Side-chain changes in a minibinder against a putative pre-16S rRNA nuclease

Let me begin with a leucine. It sat beside an aspartate on a loop of our target, a bacterial putative pre-16S rRNA nuclease, and every helix of the 67-residue starting minibinder reached toward it. Nothing here was measured at the bench: structures and binding effects alike were computational predictions.

Target sequence: MRIMGLDLGSKTVGVAVSDPLLNVAREVEIIRRKEENKLRQTLARIEELIVEYDVKEIVLGLPLNLDGTEGERAELSREFKDKLERRTGLPVHMWDERLTTVEAIEIMDADGIKPKDREKYVDMIAARVILEGYMEFAGK

Starting binder: MSEEELREYVKEAKREYKKLREMYPNMKPEKLLEVVEFELMKAKKRGDEDAAMTLKVVIEIVKKEMQ

Predicted starting complex, target first:
Amino acid sequence: MRIMGLDLGSKTVGVAVSDPLLNVAREVEIIRRKEENKLRQTLARIEELIVEYDVKEIVLGLPLNLDGTEGERAELSREFKDKLERRTGLPVHMWDERLTTVEAIEIMDADGIKPKDREKYVDMIAARVILEGYMEFAGK
Amino acid sequence: MSEEELREYVKEAKREYKKLREMYPNMKPEKLLEVVEFELMKAKKRGDEDAAMTLKVVIEIVKKEMQ
């Protein structure tokens, strides 16, 4: 069994999956869509990946404001959570994205990515960092 | 953008900066700037224009701390 991490962007969803022993996370795919509100093919691709990797649990990033309040993007993420639960039948947990930034910077620094180049890699790393944070919090 | 909207962003940014400093009370301002700049990049990638504007103001607050 594996856990899937998701990072909902304006026209993308970043996907990461854990190993079967729940020790590490790896980036898998960035699912792209033409319009922000056109989710049908994105959800179908997520379902394909769930079957491919034998996923039993999903963690989705929750983009809170730094002061802990929810804005429009957090509400959209919660709506996406509900769609995922209905479509997949899997539990979807929300993970506070404020907790991921220092770890993401550390990962990119360890990989030799210069600060000026971080924008190029954020989409690949974001879902992984969400998933790693959740796995660590949950004692996995 | 109206002057009222700008004043609201400044108000929100002050709250976010205060919370950020509570989270990282001993972090050097240069590193804190790096963290906030990364948060701004994330907000832009999400298409969260309100968060991006607020974070731009937070960046200016942190820059004053560096002086």
């Amino acid at each position: 069994m594996r856990i899937m991490g998701l990072d909902l962007g304006s026209k993308t969803v970043g996907v990461a999956v854990s190993d079967p022993l729940l020790n590490v996370a790896r980036e898998v795919e960035i699912i792209r869509r033409k319009e922000e509100n056109k989710l049908r093919q994105t959800l179908a691709r997520i379902e394909e990946l769930i079957v491919e990797y034998d996923v039993k649990e999903i963690v989705l990033g929750l983009p809170l404001n730094l002061d802990g309040t929810e804005g429009e993007r957090a509400e959209l993420s919660r709506e996406f959570k509900d769609k995922l639960e209905r479509r997949t039948g899997l539990p979807v947990h929300m993970w506070d994205e404020r907790l991921t930034t220092v770890e993401a910077i550390e990962i990119m620094d360890a990989d030799g990515i210069k600060p000026k180049d971080r924008e190029k890699y954020v989409d690949m790393i974001a879902a992984r960092v969400i998933l790693e944070g959740y796995m660590e919090f949950a004692g996995k | 953008m109206s002057e009222e909207e700008l004043r609201e962003y400044v108000k929100e940014a002050k709250r976010e900066y205060k919370k950020l400093r509570e989270m990282y009370p001993n972090m050097k301002p240069e590193k804190l700037l790096e963290v906030v700049e990364f948060e701004l990049m994330k907000a832009k990638k999400r298409g969260d224009e309100d968060a991006a504007m607020t974070l731009k103001v937070v960046i200016e607050i942190v820059k004053k701390e560096m002086q």

That leucine was the target's L66, and the aspartate was D67. The binder's first helix lay along this loop. Its second helix set F38 against a largely nonpolar target patch made of T101, A104, I105, M108 and V122, with salt bridges nearby. Each round changed the best design so far, which I'll call the parent.

Round 1. In our computational screen, K45Y was predicted to leave binding about unchanged. On the binder's second helix, K45 had rested on the target's V122 and formed a salt bridge with D123. Tyrosine gave up the charge pairing but hydrogen-bonded to target D7 and T12 and touched G9, V122 and D123, apparently an even trade. The parent stayed.

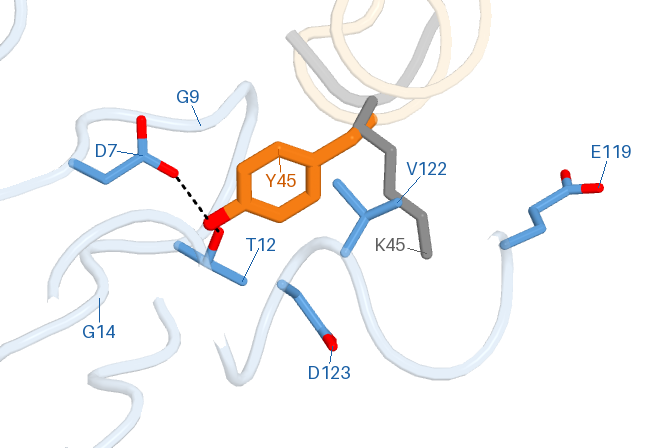
K45Y, with the old side chain in gray, the new one in orange, and target residues including D7, T12, V122 and D123 in blue. Throughout, dashed lines are the polar contacts of just the one model drawn; the text goes by what most predictions agree on, which may be fewer bonds.

Round 2. The K42T variant's predicted affinity sank below the parent's. The binder's K42, also on the second helix, had hydrogen-bonded to target T101 and the backbone of E97. Threonine may have been too short to do the same, but this variant could not be placed reliably, and it was dropped.

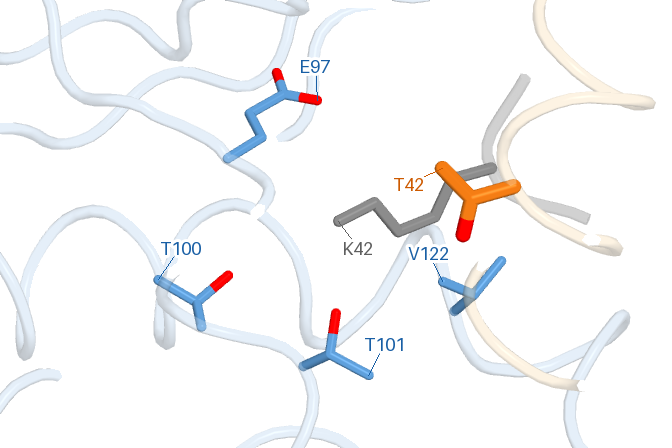
K42T beside target E97, T100, T101 and V122.

Round 3. Variant E16K led to a predicted loss of affinity. The binder's E16, on the first helix, had lain against target L66 and D67. Reversing an acid next to another acid might sound helpful, yet no trustworthy model emerged to show what the lysine did. Glutamate stayed.

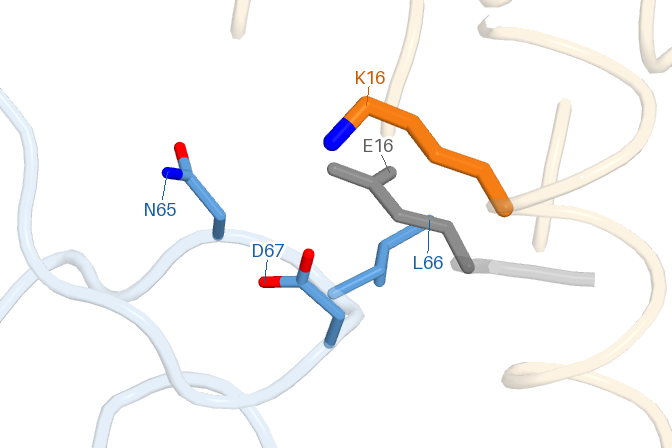
E16K at the target loop of N65, L66 and D67.

Round 4. With E16F+K45R in the binder, affinity was expected to hold about steady. F16 touched target L66 alone, while R45 formed salt bridges with target E119 and D123. The binder's R15 and K19 both let go of target D67. Gains and losses may have cancelled, but neither change was tested alone, and neither was kept.

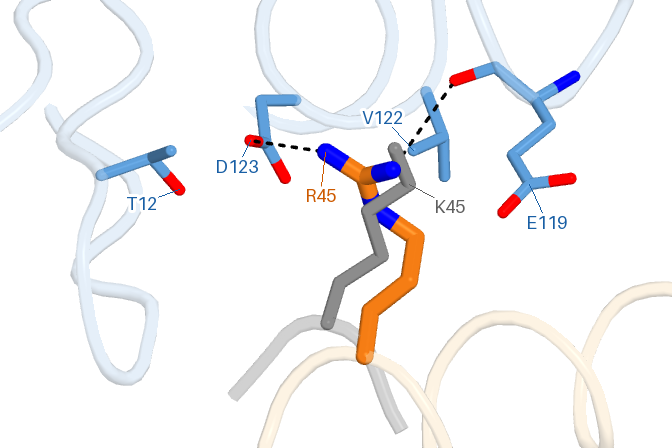
K45R among target T12, E119, V122 and D123.

Round 5. I'd call E34Y a heavy loser for predicted binding. From the second helix, the binder's E34 had leaned on target I105 and formed a salt bridge with R118. Removing that negative charge plausibly mattered, although the tyrosine variant's placement was too uncertain to interpret. The parent stood.

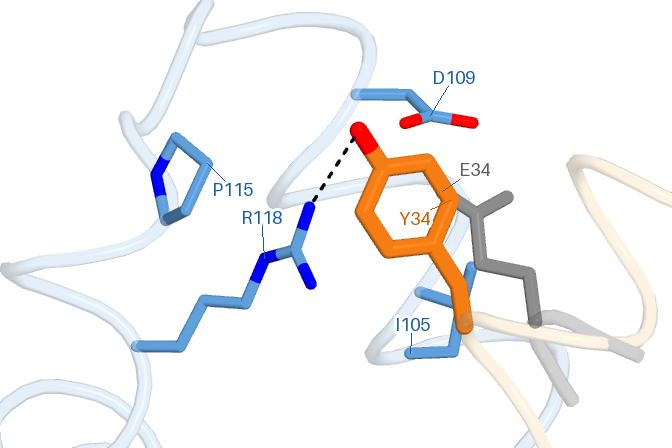
E34Y near target I105, D109, P115 and R118.

Round 6. Our calculations predicted that E34R+E39D would weaken binding. The first change put a positive charge where the binder had faced target R118; the second shortened a side chain on the same helix that had touched target L66 and hydrogen-bonded to T101. With no dependable structure, I couldn't divide the blame. Both were discarded.

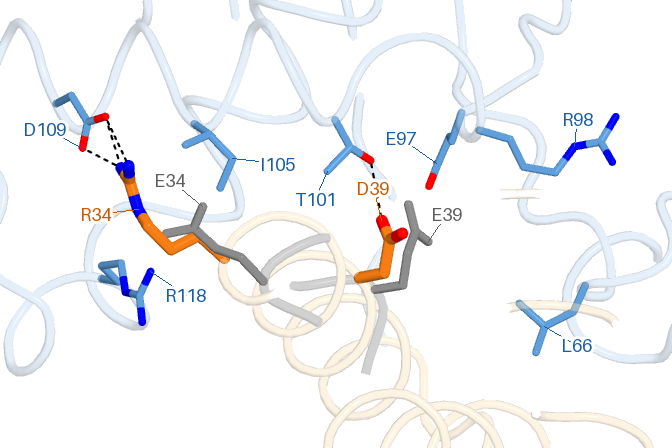
E34R+E39D with target residues including L66, T101, I105 and R118.

Round 7. The D48W variant's computed affinity rose above the parent's. In a binder loop, D48 had touched target R73; tryptophan reached P63 as well, and binder F38 picked up target R118. The added packing seemingly outweighed the hydrogen bonds lost from binder K42 to target T101 and from the backbone of binder R46 to target R73. This became the parent.

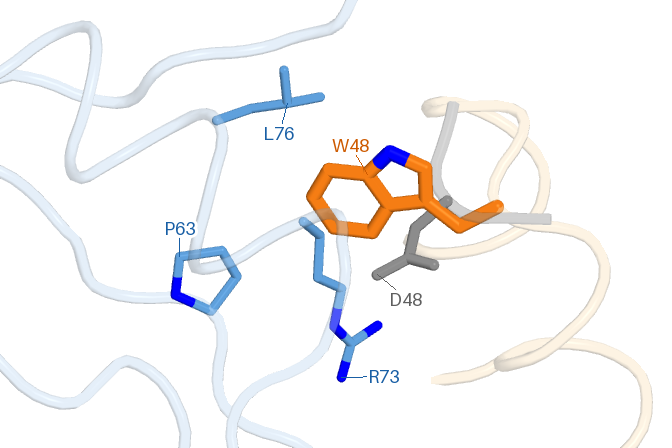
D48W beside target P63, R73 and L76.

Round 8. Variant L6Y+A51Q brought a predicted gain in affinity. Position 6, on the binder's first helix, made no lasting target contact either way. On its third helix, A51 had only grazed target R73, whereas the longer, polar glutamine settled against target N65. That offered a possible explanation, but the changes were never separated, and both went forward.

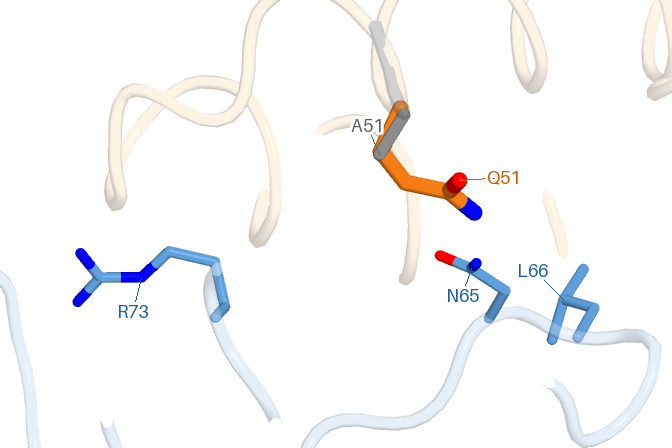
A51Q near target N65, L66 and R73.

Round 9. Once the binder carried K19A, its affinity was expected to rise. This first-helix lysine had lain across target L66 and D67, and alanine touched only D67. Losing contact did not itself explain a gain; perhaps a small side chain let the target loop sit more comfortably. Alanine was kept.

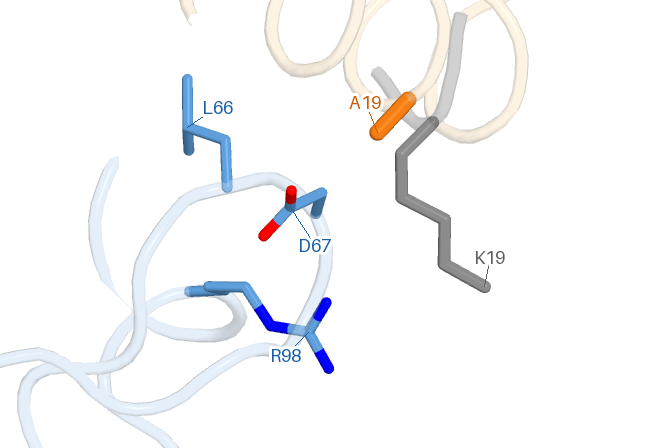
K19A with target L66, D67 and R98.

Round 10. I'd call E39H neutral for predicted binding. Histidine preserved the glutamate's hydrogen bond to target T101 and added contact with L66, while binder F38 slipped away from target R118. Evidently that hydrogen bond did not require an acid. The parent was retained.

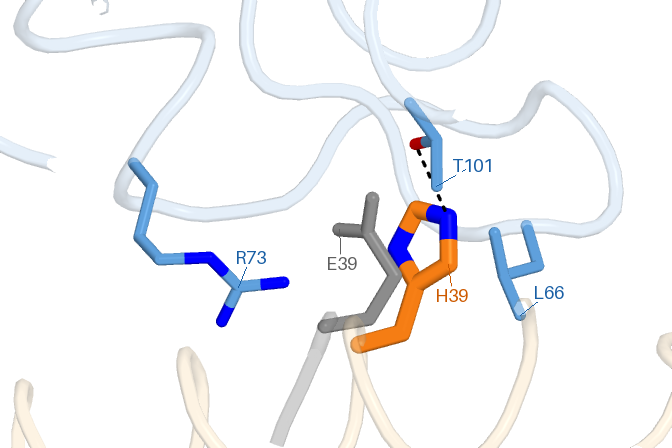
E39H beside target L66, R73 and T101.

Round 11. In the screen, W48D was predicted to strengthen binding. The restored aspartate touched target R73 but not P63. Elsewhere, binder E16 gained contact with target N65 and a hydrogen bond to the L66 backbone, and binder L20 met target L66. Since the opposite swap had helped in round 7, the preference here seemed to depend on the intervening changes. The new parent carried L6Y+K19A+A51Q.

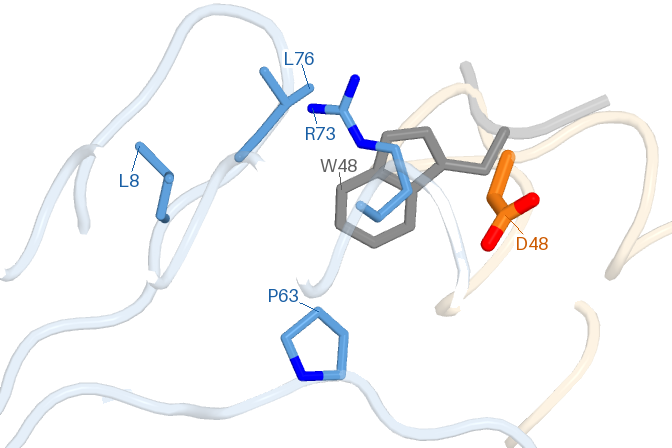
W48D near target L8, P63, R73 and L76.

Round 12. Tried on this parent, the E16K variant's modelled affinity fell far lower. Lysine did form a salt bridge with target D67, but it surrendered the glutamate's packing along the loop and its hydrogen bond to the L66 backbone. A backbone NH needs an acceptor, which a lysine side chain cannot supply, so fit may have counted for more than charge. The change was rejected.

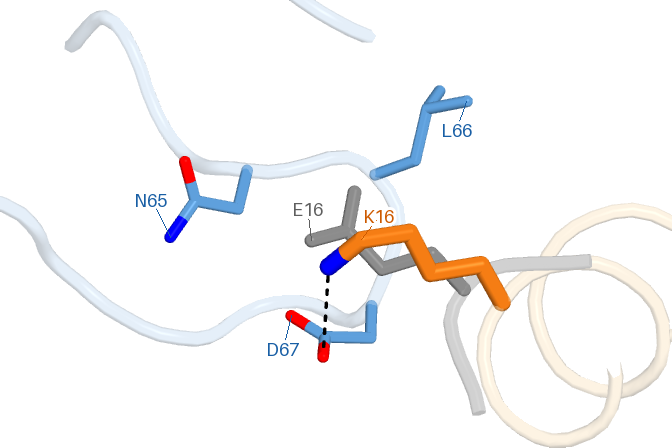
E16K alongside target N65, L66 and D67.

Round 13. Variant R15D came out near parity in predicted affinity. On the binder's first helix, a salt bridge to target D67 gave way to a close approach of like charges. I inferred that this bridge contributed little, perhaps because water screened it. Arginine remained.

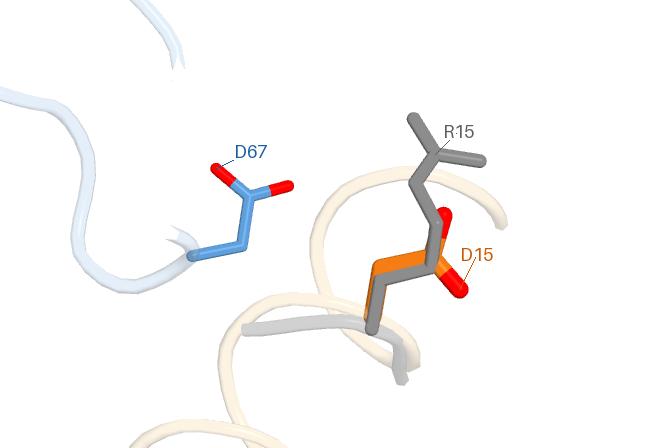
R15D next to target D67.

Round 14. With A19I in the binder, affinity was expected to fall sharply. Isoleucine touched target L66 as well as D67, but binder E16 lost its contact with target N65 and its hydrogen bond to the L66 backbone. The branched side chain may have crowded the loop, consistent with alanine also outranking lysine. Alanine stayed.

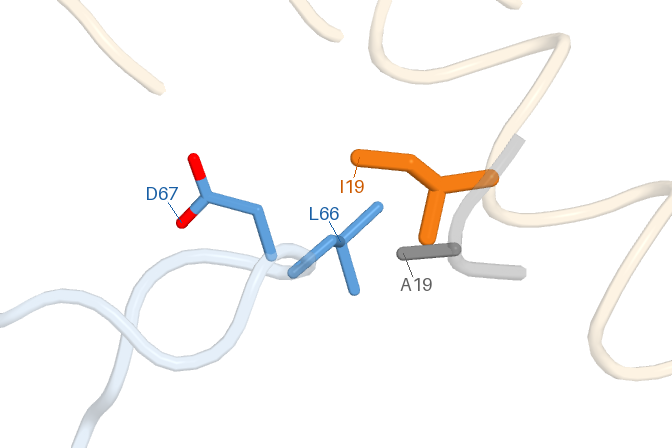
A19I beside target L66 and D67.

Round 15. I'd call E16R a loser for predicted binding, by a wide margin. Arginine kept the packing along target N65, L66 and D67 and formed a salt bridge with D67. Yet the hydrogen bond to the L66 backbone vanished, binder R15 lost target D67, and binder L20 lost target L66. As with lysine, an opposite charge seemed a poor replacement for an acceptor, and the parent stood.

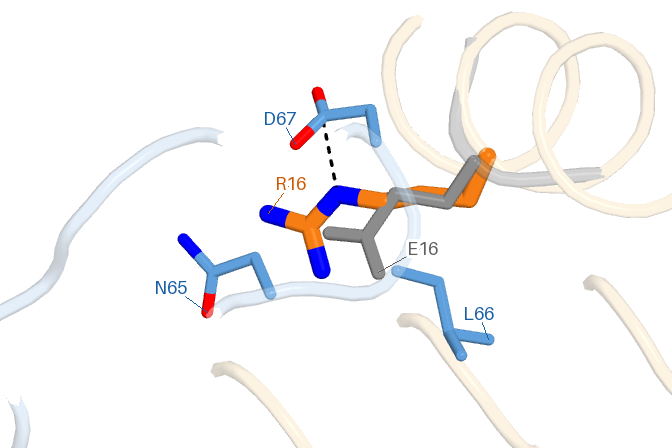
E16R at target N65, L66 and D67.

Round 16. The calculations predicted tighter binding for E39N. The shorter, neutral asparagine released target L66 but still hydrogen-bonded to T101. Nearby, binder K42 traded its earlier hydrogen bonds for a salt bridge with target E97, and binder K45 gained a hydrogen bond to the backbone of target E119. That rearrangement may have supplied the benefit. N39 joined the parent.

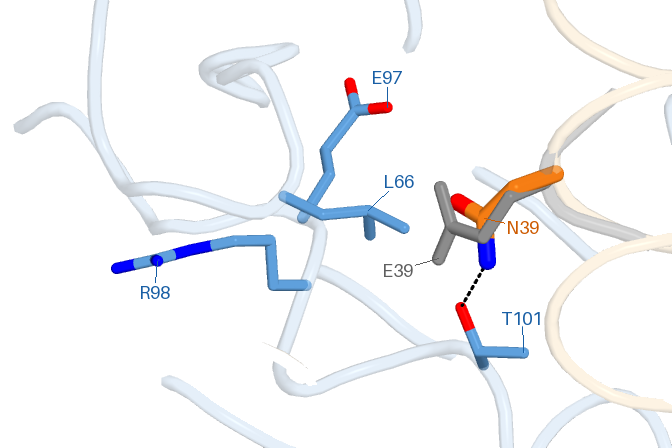
E39N among target L66, E97, R98 and T101.

Round 17. The D48Y variant's predicted affinity dropped far below the parent's. Tyrosine touched target R73 just as aspartate had, so local contacts did not explain the fall. Farther away, binder E16 and L20 lost the loop contacts they had gained in round 11, suggesting that a ring here shifted how the binder sat. Aspartate was kept.

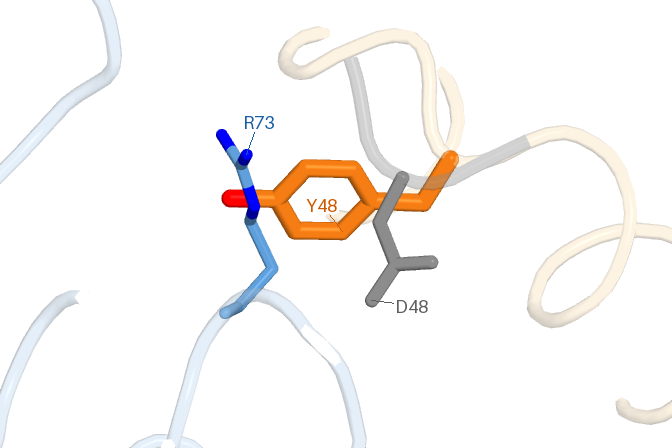
D48Y next to target R73.

The best design overall came from round 16. It carried L6Y+K19A+E39N+A51Q, ranked far above the start in predicted binding, and had a confidently modelled interface.

Final binder: MSEEEYREYVKEAKREYKALREMYPNMKPEKLLEVVEFNLMKAKKRGDEDQAMTLKVVIEIVKKEMQ

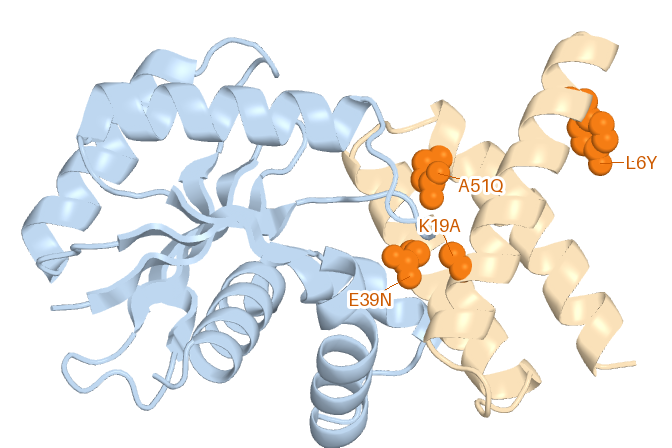
The whole final complex, with the target in pale blue, the binder in pale orange, and side chains that differ from the start as orange spheres.

So what did this target want? Along its N65, L66 and D67 loop, the predictions favored a binder with a hydrogen-bond-accepting glutamate at 16 and a small alanine at 19. Binder L20 and L55, never varied, covered the target's leucine, and Q51, favored only in company with Y6, met target N65.

On the binder's second helix, F38 and M41 supplied nonpolar packing and R46 paired with target D7 and E97, though these too went untested. The predictions favored an acid at 34 facing target R118, a neutral hydrogen-bonding amide at 39 for target T101, and a long lysine at 42 for target E97. Binder positions 15 and 45 were more forgiving.

They argued against positive charge at binder position 16, bulk at 19, tyrosine at 34 and threonine at 42. At 48, tryptophan helped early, but aspartate outranked the aromatic rings in later parents. Above all, the predictions favored preserving the fit around the target's leucine loop over adding a tempting salt bridge there.